Shaping a nanobody to the strands and loops of an NTF2 fold

The surface this nanobody covers is a patch of beta strands and neighbouring loops, where hydrophobic side chains mix with polar groups and exposed backbone. It belongs to the target, an NTF2 fold immunity protein domain-containing protein from an unclassified Lactobacillus.

Target sequence: MEQIDKRELENQIYSFMKEMNIWEVETEQKYSEVGIEDYGVEAGKKLKSIYDAYLTVKDRHLGRLPIPNAGFPPEYDLNCEKITNVTVLSSKKVKVETIWTHPVVEESKIKYRYIMINSNGKWLLDSKKMYSSVTQKWKGITF

Starting nanobody: DVQLVESGGGLVQPGGSLRLSCAASESNYVLGDMAWYRQGPGEQRELVAVIYSRNITDYADSVKGRFTISRDNAKNMVYLLMSNLRPEDTAVYYCNRLNGGPWGQGTQVTVSS

Backbone model:
Amino acid sequence: MEQIDKRELENQIYSFMKEMNIWEVETEQKYSEVGIEDYGVEAGKKLKSIYDAYLTVKDRHLGRLPIPNAGFPPEYDLNCEKITNVTVLSSKKVKVETIWTHPVVEESKIKYRYIMINSNGKWLLDSKKMYSSVTQKWKGITF
Amino acid sequence: DVQLVESGGGLVQPGGSLRLSCAASESNYVLGDMAWYRQGPGEQRELVAVIYSRNITDYADSVKGRFTISRDNAKNMVYLLMSNLRPEDTAVYYCNRLNGGPWGQGTQVTVSS
Repeated sequence: MEQIDKRELENQIYSFMKEMNIWEVETEQKYSEVGIEDYGVEAGKKLKSIYDAYLTVKDRHLGRLPIPNAGFPPEYDLNCEKITNVTVLSSKKVKVETIWTHPVVEESKIKYRYIMINSNGKWLLDSKKMYSSVTQKWKGITF
Repeated sequence: DVQLVESGGGLVQPGGSLRLSCAASESNYVLGDMAWYRQGPGEQRELVAVIYSRNITDYADSVKGRFTISRDNAKNMVYLLMSNLRPEDTAVYYCNRLNGGPWGQGTQVTVSS
């Protein structure tokens, strides 16, 4: 079995996180300037472009689309979210685990679990889960 | 030095509702992941609801469907709406950051006929 290039996979998820961060920072600023009612559709179109580039195609709950929220802190920030483990599940499927730490409240830490799938030679994000401290179970969430 | 102040408790009949409020004493306190806990007589403090900084919520099984946690960032407030209250919900309720620091005095909720 050919070995998976962890660097390529990590670069793909980092690129996703960067694109999402740029989008959310810009969107929050625009919402503050002109309001969600005036910019929300444009924000949604830009977000959909990121999803189309990085996510697998499947029927997802509408979560952040079509009129996304944006706020502080951003959902994605490479200064806050660190990869802690990469587990190869098959030649085309990988689990990536991260810890997100709130940039102001250091004790606020969230564990995430991403599934990435290789589709036609490209690693795409398939699902995201968060570990719930209340239920002690992994809960599916939107990107 | 920041204090979290709980309010809104009281005596209510079974099936009743209450809304608890949680305020930070300082306006510059950044709400991270916030939680409501409760401690019944002779019991350990237990986590009942969380609202993460990303507005994702989750609940203990014992309160799911009856309690709703929410926040108002403009007012720097966290709330717990409790519906269909039962005698076993009787406790002192506390708010805090998830895995956070000092506890306030809490607010007493008593469900009794």

Every structure and effect described here comes from computation, and none has been measured. Residues are numbered sequentially along each chain, without an antibody numbering scheme.

In the starting model, the binder's CDR1 lies against target V104, V105 and S108. CDR2 spreads over target E75, I110, M130 and I141, while CDR3 reaches V105, E107 and S133. Binder L47 in the framework and V50 in CDR2 rest on target V134. Each mutant is made from the best design so far, called the template, and compared with it.

Problem: Does G32S make this a better or a worse binder?

Solution: A worse one, by prediction. Binder G32 in CDR1 only grazes target H102, V105 and S108, and with serine there the complex has no reliable placement. Glycine may offer a close fit or a backbone shape that larger residues cannot match. The starting design remains the template.

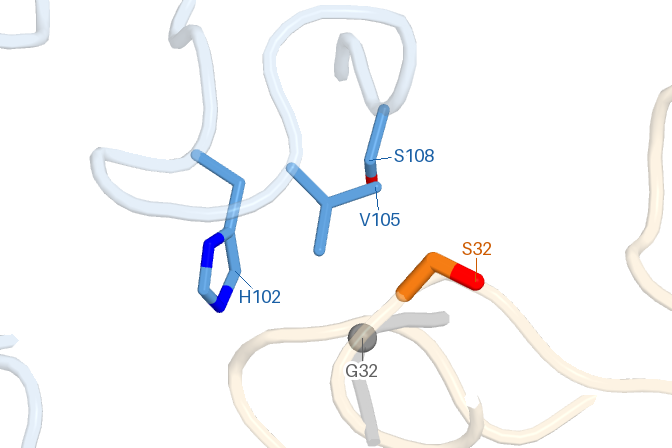
G32S beside target H102, V105 and S108, with the old side chain in gray, the new one in orange and target residues in blue. These views use one predicted model apiece and draw its polar contacts as dashes; the description keeps to bonds found in a majority of the models.

Problem: Is Y52K/R54Y positive, negative or null for affinity?

Solution: Negative, the model suggests. In CDR2, Y52 packs against target I110 and M130 and hydrogen bonds to the S133 backbone. R54 forms a salt bridge with target E75 and a hydrogen bond with Y112, though it sits near the like charge of K128. The mutant's pose is uncertain. Trading an aromatic ring for a charge could hurt, as could losing the salt bridge, but the substitutions cannot be judged separately.

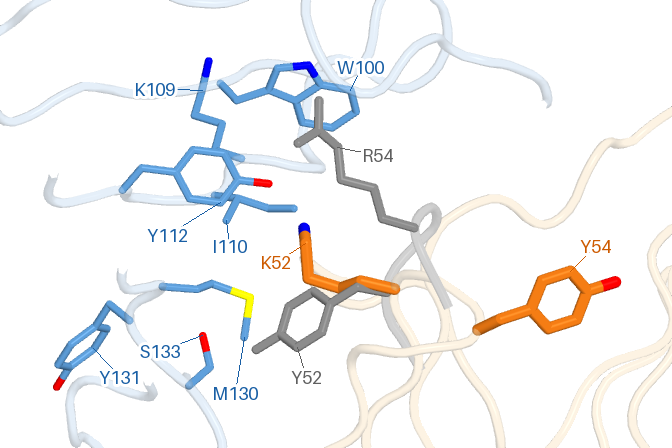
Y52K/R54Y laid onto the template's pose, with target residues including I110, Y112, M130 and S133.

Problem: Does L31A sacrifice binding strength?

Solution: Yes, predicted strength falls. L31 in CDR1 merely brushes target H102, yet the alanine mutant does not dock convincingly. So light a contact does not explain the loss; perhaps the leucine supports the shape of its own loop.

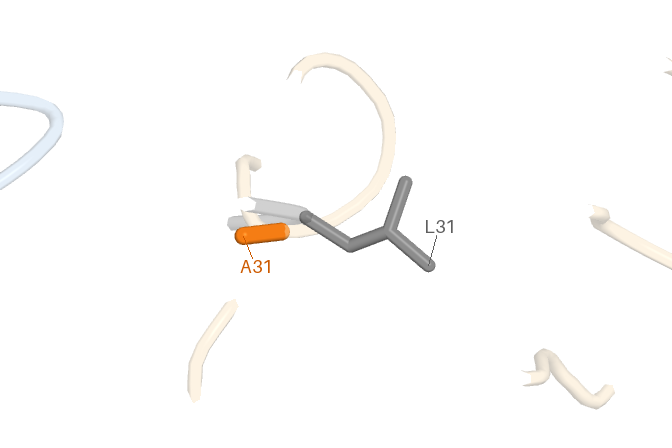
L31A, with no target residue close enough to be drawn.

Problem: Would R97A compromise the binder's hold on the target?

Solution: Yes, the hold is expected to weaken. R97 in CDR3 lies against target V105 and forms a salt bridge with E107. Alanine has neither the reach nor the charge for these jobs, which probably explains why the mutant finds no settled position.

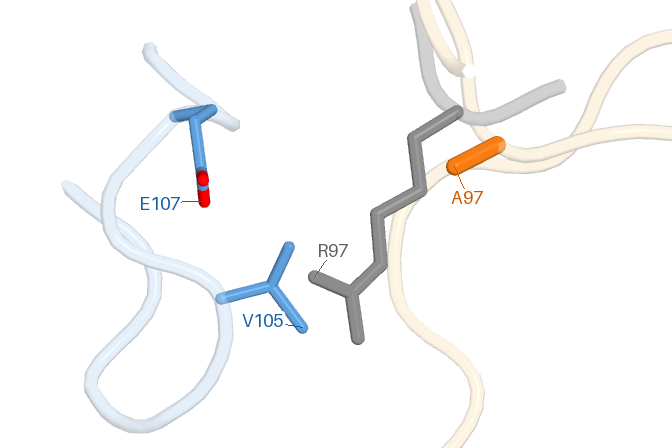
R97A with target V105 and E107.

Problem: Is it true that L98W leaves binding unaffected?

Solution: No, computed binding drops. L98 in CDR3 rests against target S133, and with tryptophan the model cannot place the binder with confidence. The large, rigid ring system may be too much for the space beside this target loop.

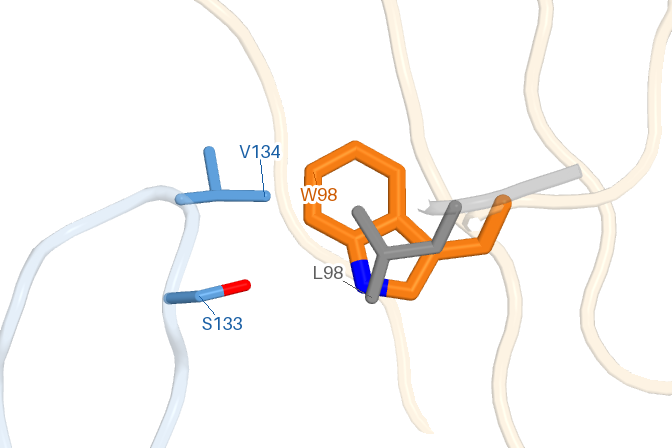
L98W with target S133 and V134.

Problem: Does Y59P turn the template into a better or a worse binder?

Solution: Neither; the prediction stays comparable. Y59 in CDR2 skims target V134 and T135, and proline keeps only a faint touch on V134. This peripheral position seems to contribute little. With nothing gained, the template keeps its tyrosine.

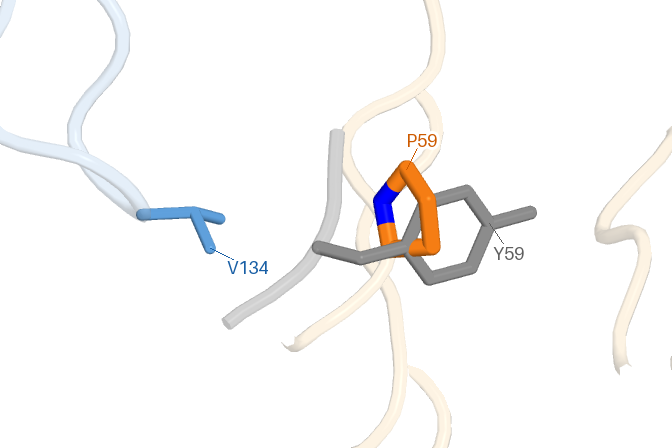
Y59P with target V134.

Problem: How does D33N/N55G rate for affinity: positive, negative or null?

Solution: Strongly positive in the prediction. D33 in CDR1 packs on target S108 and hydrogen bonds to it through its own backbone. N33 keeps both interactions and adds a hydrogen bond to the backbone of target K109. Position 55 in CDR2 makes no lasting target contact as asparagine or glycine.

Elsewhere, binder D58 gains a hydrogen bond to target T135, while R54 loses both its salt bridge with E75 and its closeness to K128. The new bond at 33 is an appealing explanation, but this mutant alone cannot divide the credit. Both substitutions enter the template.

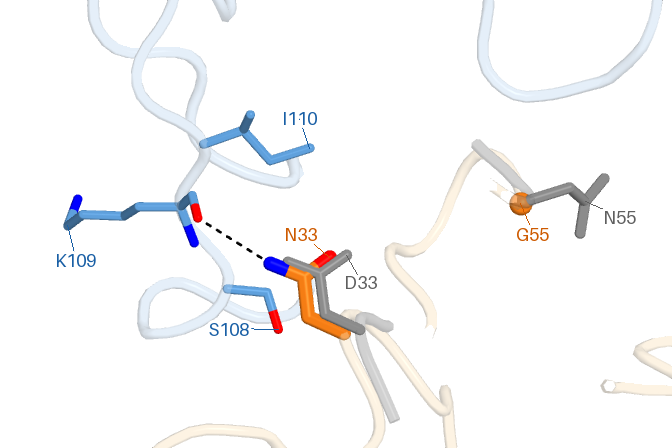
D33N/N55G with target S108, K109 and I110.

Problem: Is binding strength sacrificed by G32E?

Solution: Yes, predicted strength falls sharply. Where glycine lightly meets target H102, V105 and S108, glutamate brings bulk and a negative charge, and no dependable pose emerges. Since small, neutral serine also scores poorly, charge is unlikely to be the whole story.

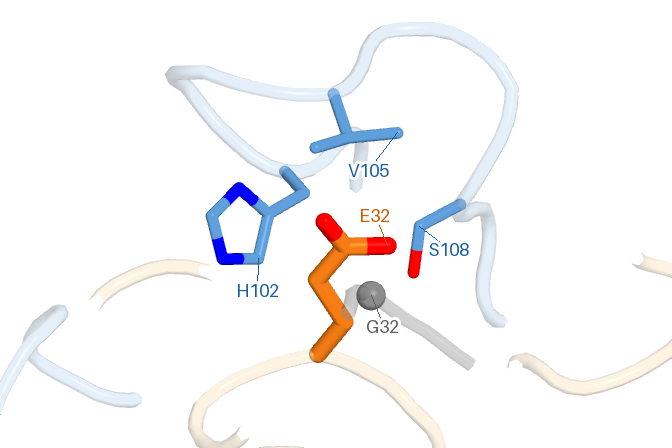
G32E with target H102, V105 and S108.

Problem: Is G32P likely to compromise the hold on the target?

Solution: Yes, severely, according to the model. Glycine's glancing contacts again give way to an uncertain placement. Proline restricts the backbone and removes its amide hydrogen, so the result fits the idea that CDR1 needs glycine's freedom, its smallness, or both.

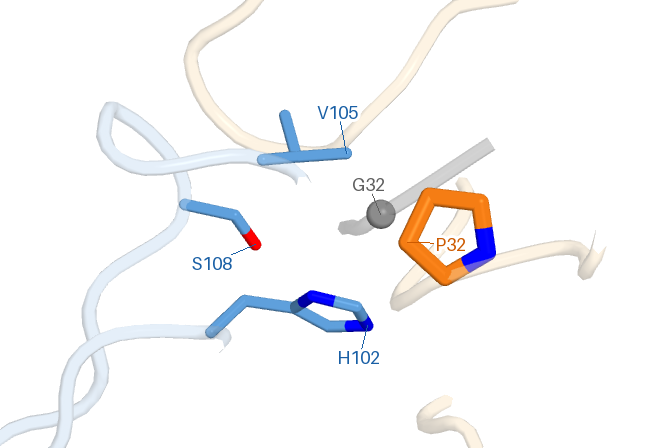
G32P with target H102, V105 and S108.

Problem: Would R54N leave binding where it is?

Solution: No, predicted binding rises. In this template, R54 packs on target E75, W100 and I110 and hydrogen bonds to Y112 and the E75 backbone. The shorter asparagine keeps just the I110 packing and the Y112 bond. Meanwhile, binder S53 comes to rest on target W100, and binder I56 on target K139.

With its salt bridge already gone, arginine may offer little that a compact amide cannot, and replacing it may let CDR2 settle closer. R54N is carried forward.

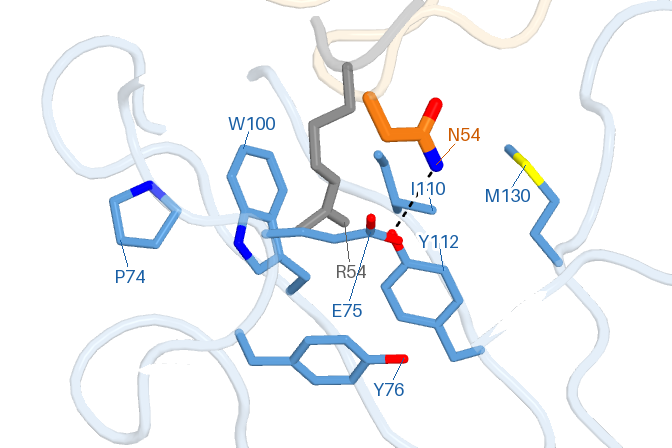
R54N with target residues including E75, W100, I110 and Y112.

Problem: Does N33D make for a better or a worse binder?

Solution: A far worse one, as computed. Restoring aspartate preserves the contacts with target S108 but removes the hydrogen bond to the K109 backbone. Asparagine's amide can donate a hydrogen bond to a backbone carbonyl, whereas the similarly shaped, charged aspartate cannot. Because G55 is still present, this reversal isolates position 33 and supports a major role for it in the earlier gain. N33 stays.

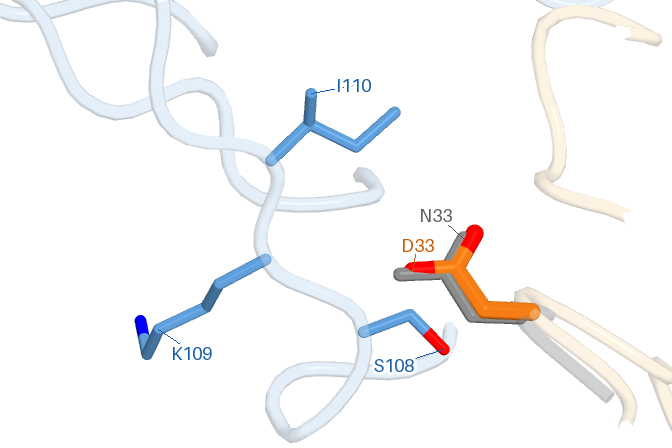
N33D with target S108, K109 and I110.

Problem: Should N33F/Y52F be rated positive, negative or null for affinity?

Solution: Strongly negative, in the model's estimate, and the binder's position becomes unclear. Phenylalanine at 33 puts a bulky ring where the amide bonds to target K109. At 52 it retains a ring that could cover target I110 and M130, but lacks the hydroxyl for bonding to the S133 backbone. Either substitution could be responsible, or both.

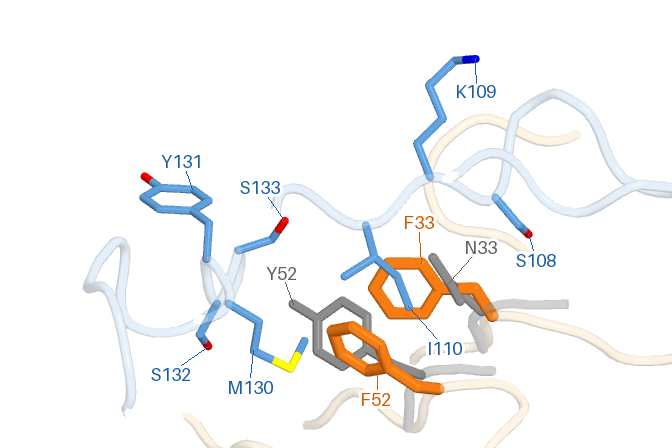
N33F/Y52F laid onto the template's pose, with target residues including S108, K109, I110, M130 and S133.

Problem: Does N33T cost binding strength?

Solution: Yes, a great deal of predicted strength is lost. The contacts of N33 with target S108 and K109 give way to a poorly defined complex. Threonine can donate a hydrogen bond, but it is shorter and branches near the backbone. The site seems to require asparagine's reach and geometry as well as a donor.

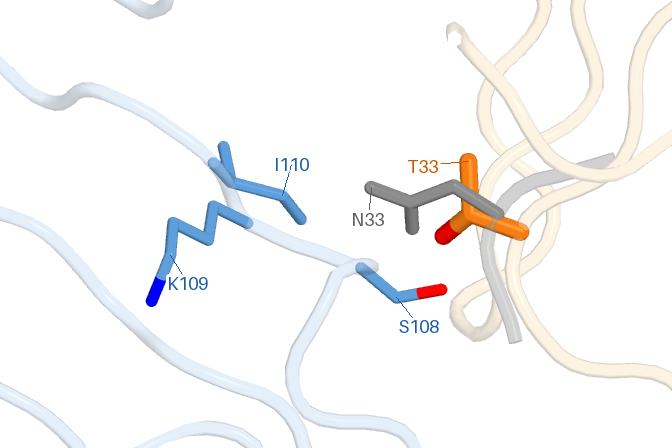
N33T laid onto the template's pose, with target S108, K109 and I110.

Problem: Would G32Q loosen the binder's hold?

Solution: Yes, the modelled hold is much weaker. Glutamine packs on target V105, which glycine only grazes, and binder N33 picks up a hydrogen bond to S108. However, N33 stops packing on S108, and binder V30 loses target V104 and V105. The added side chain appears to shift CDR1 unfavorably, in keeping with the other replacements of G32. The template is unchanged.

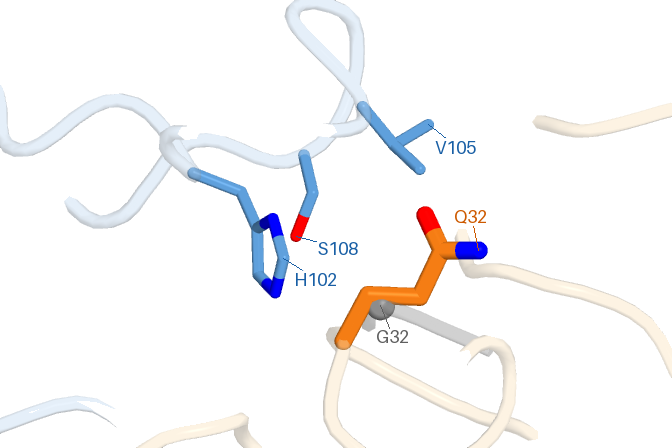
G32Q with target H102, V105 and S108.

Problem: Is it true that S53F has no effect on binding?

Solution: No, binding is predicted to rise. S53 in CDR2 packs only on target W100, whereas phenylalanine extends across W100, H102, S108, K109 and I110. The ring probably fills a partly aromatic, partly aliphatic space that serine leaves open. Binder V30 loses its packing on target V104 and V105 here too, so that contact appears dispensable. S53F joins the template.

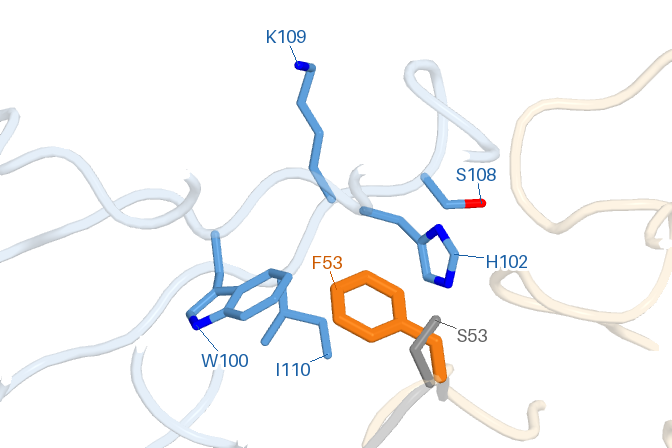
S53F with target W100, H102, S108, K109 and I110.

Problem: Does F53Y give a better or a worse binder?

Solution: A worse one, the model indicates. Tyrosine keeps target W100, H102 and I110 and reaches P73, but lets go of S108 and K109. Next door, binder N54 loses its I110 packing and its hydrogen bond to Y112. Accommodating the extra hydroxyl seems to move the ring and disturb its neighbour, so F53 is retained.

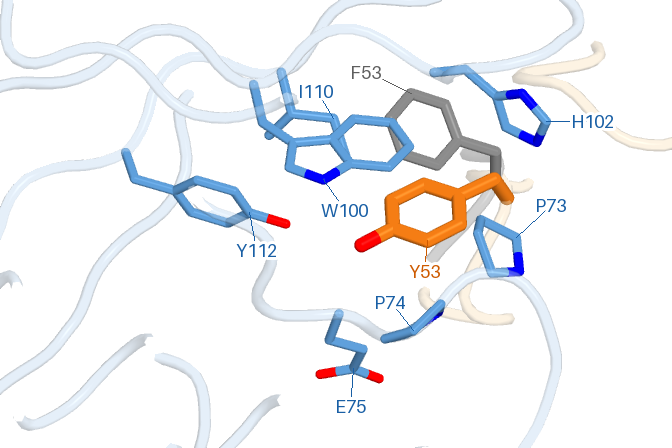
F53Y with target residues including P73, W100, H102, I110 and Y112.

The best design overall carries D33N/S53F/R54N/N55G. It has a confidently modelled interface and is predicted to bind far better than the starting nanobody.

Final sequence: DVQLVESGGGLVQPGGSLRLSCAASESNYVLGNMAWYRQGPGEQRELVAVIYFNGITDYADSVKGRFTISRDNAKNMVYLLMSNLRPEDTAVYYCNRLNGGPWGQGTQVTVSS

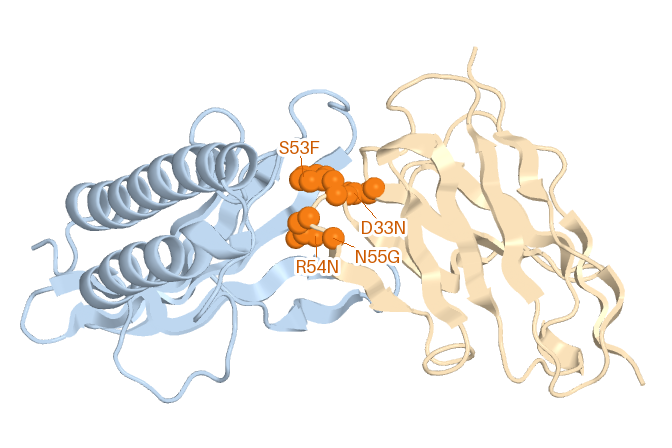
The final complex, with the target in pale blue, the binder in pale orange and side chains that differ from the start as orange spheres.

For this target, the predictions favor neutral, well-fitted side chains along the strand running through S108, K109 and I110. Binder position 33 wants asparagine to bond with the K109 backbone, position 53 wants phenylalanine against W100, H102 and I110, and position 54 does better with a compact amide than with arginine beside Y112.

Around that core, they favor keeping R97 paired with target E107 and L98 against S133. Y52 is also worth keeping over I110 and M130, although it is only ever changed alongside another residue. Binder L47, V50, I56, T57 and D58 complete the modelled interface around target M130, S132 to T135, K139 and I141, and N99 bonds to the E107 backbone, but none of these is tested by substitution.

The computed results argue against replacing G32, trimming L31 or R97 to alanine, putting aspartate or threonine at 33, adding a hydroxyl to F53, or enlarging L98 to tryptophan. Extra bulk is favored at position 53, where the target appears to have room for it.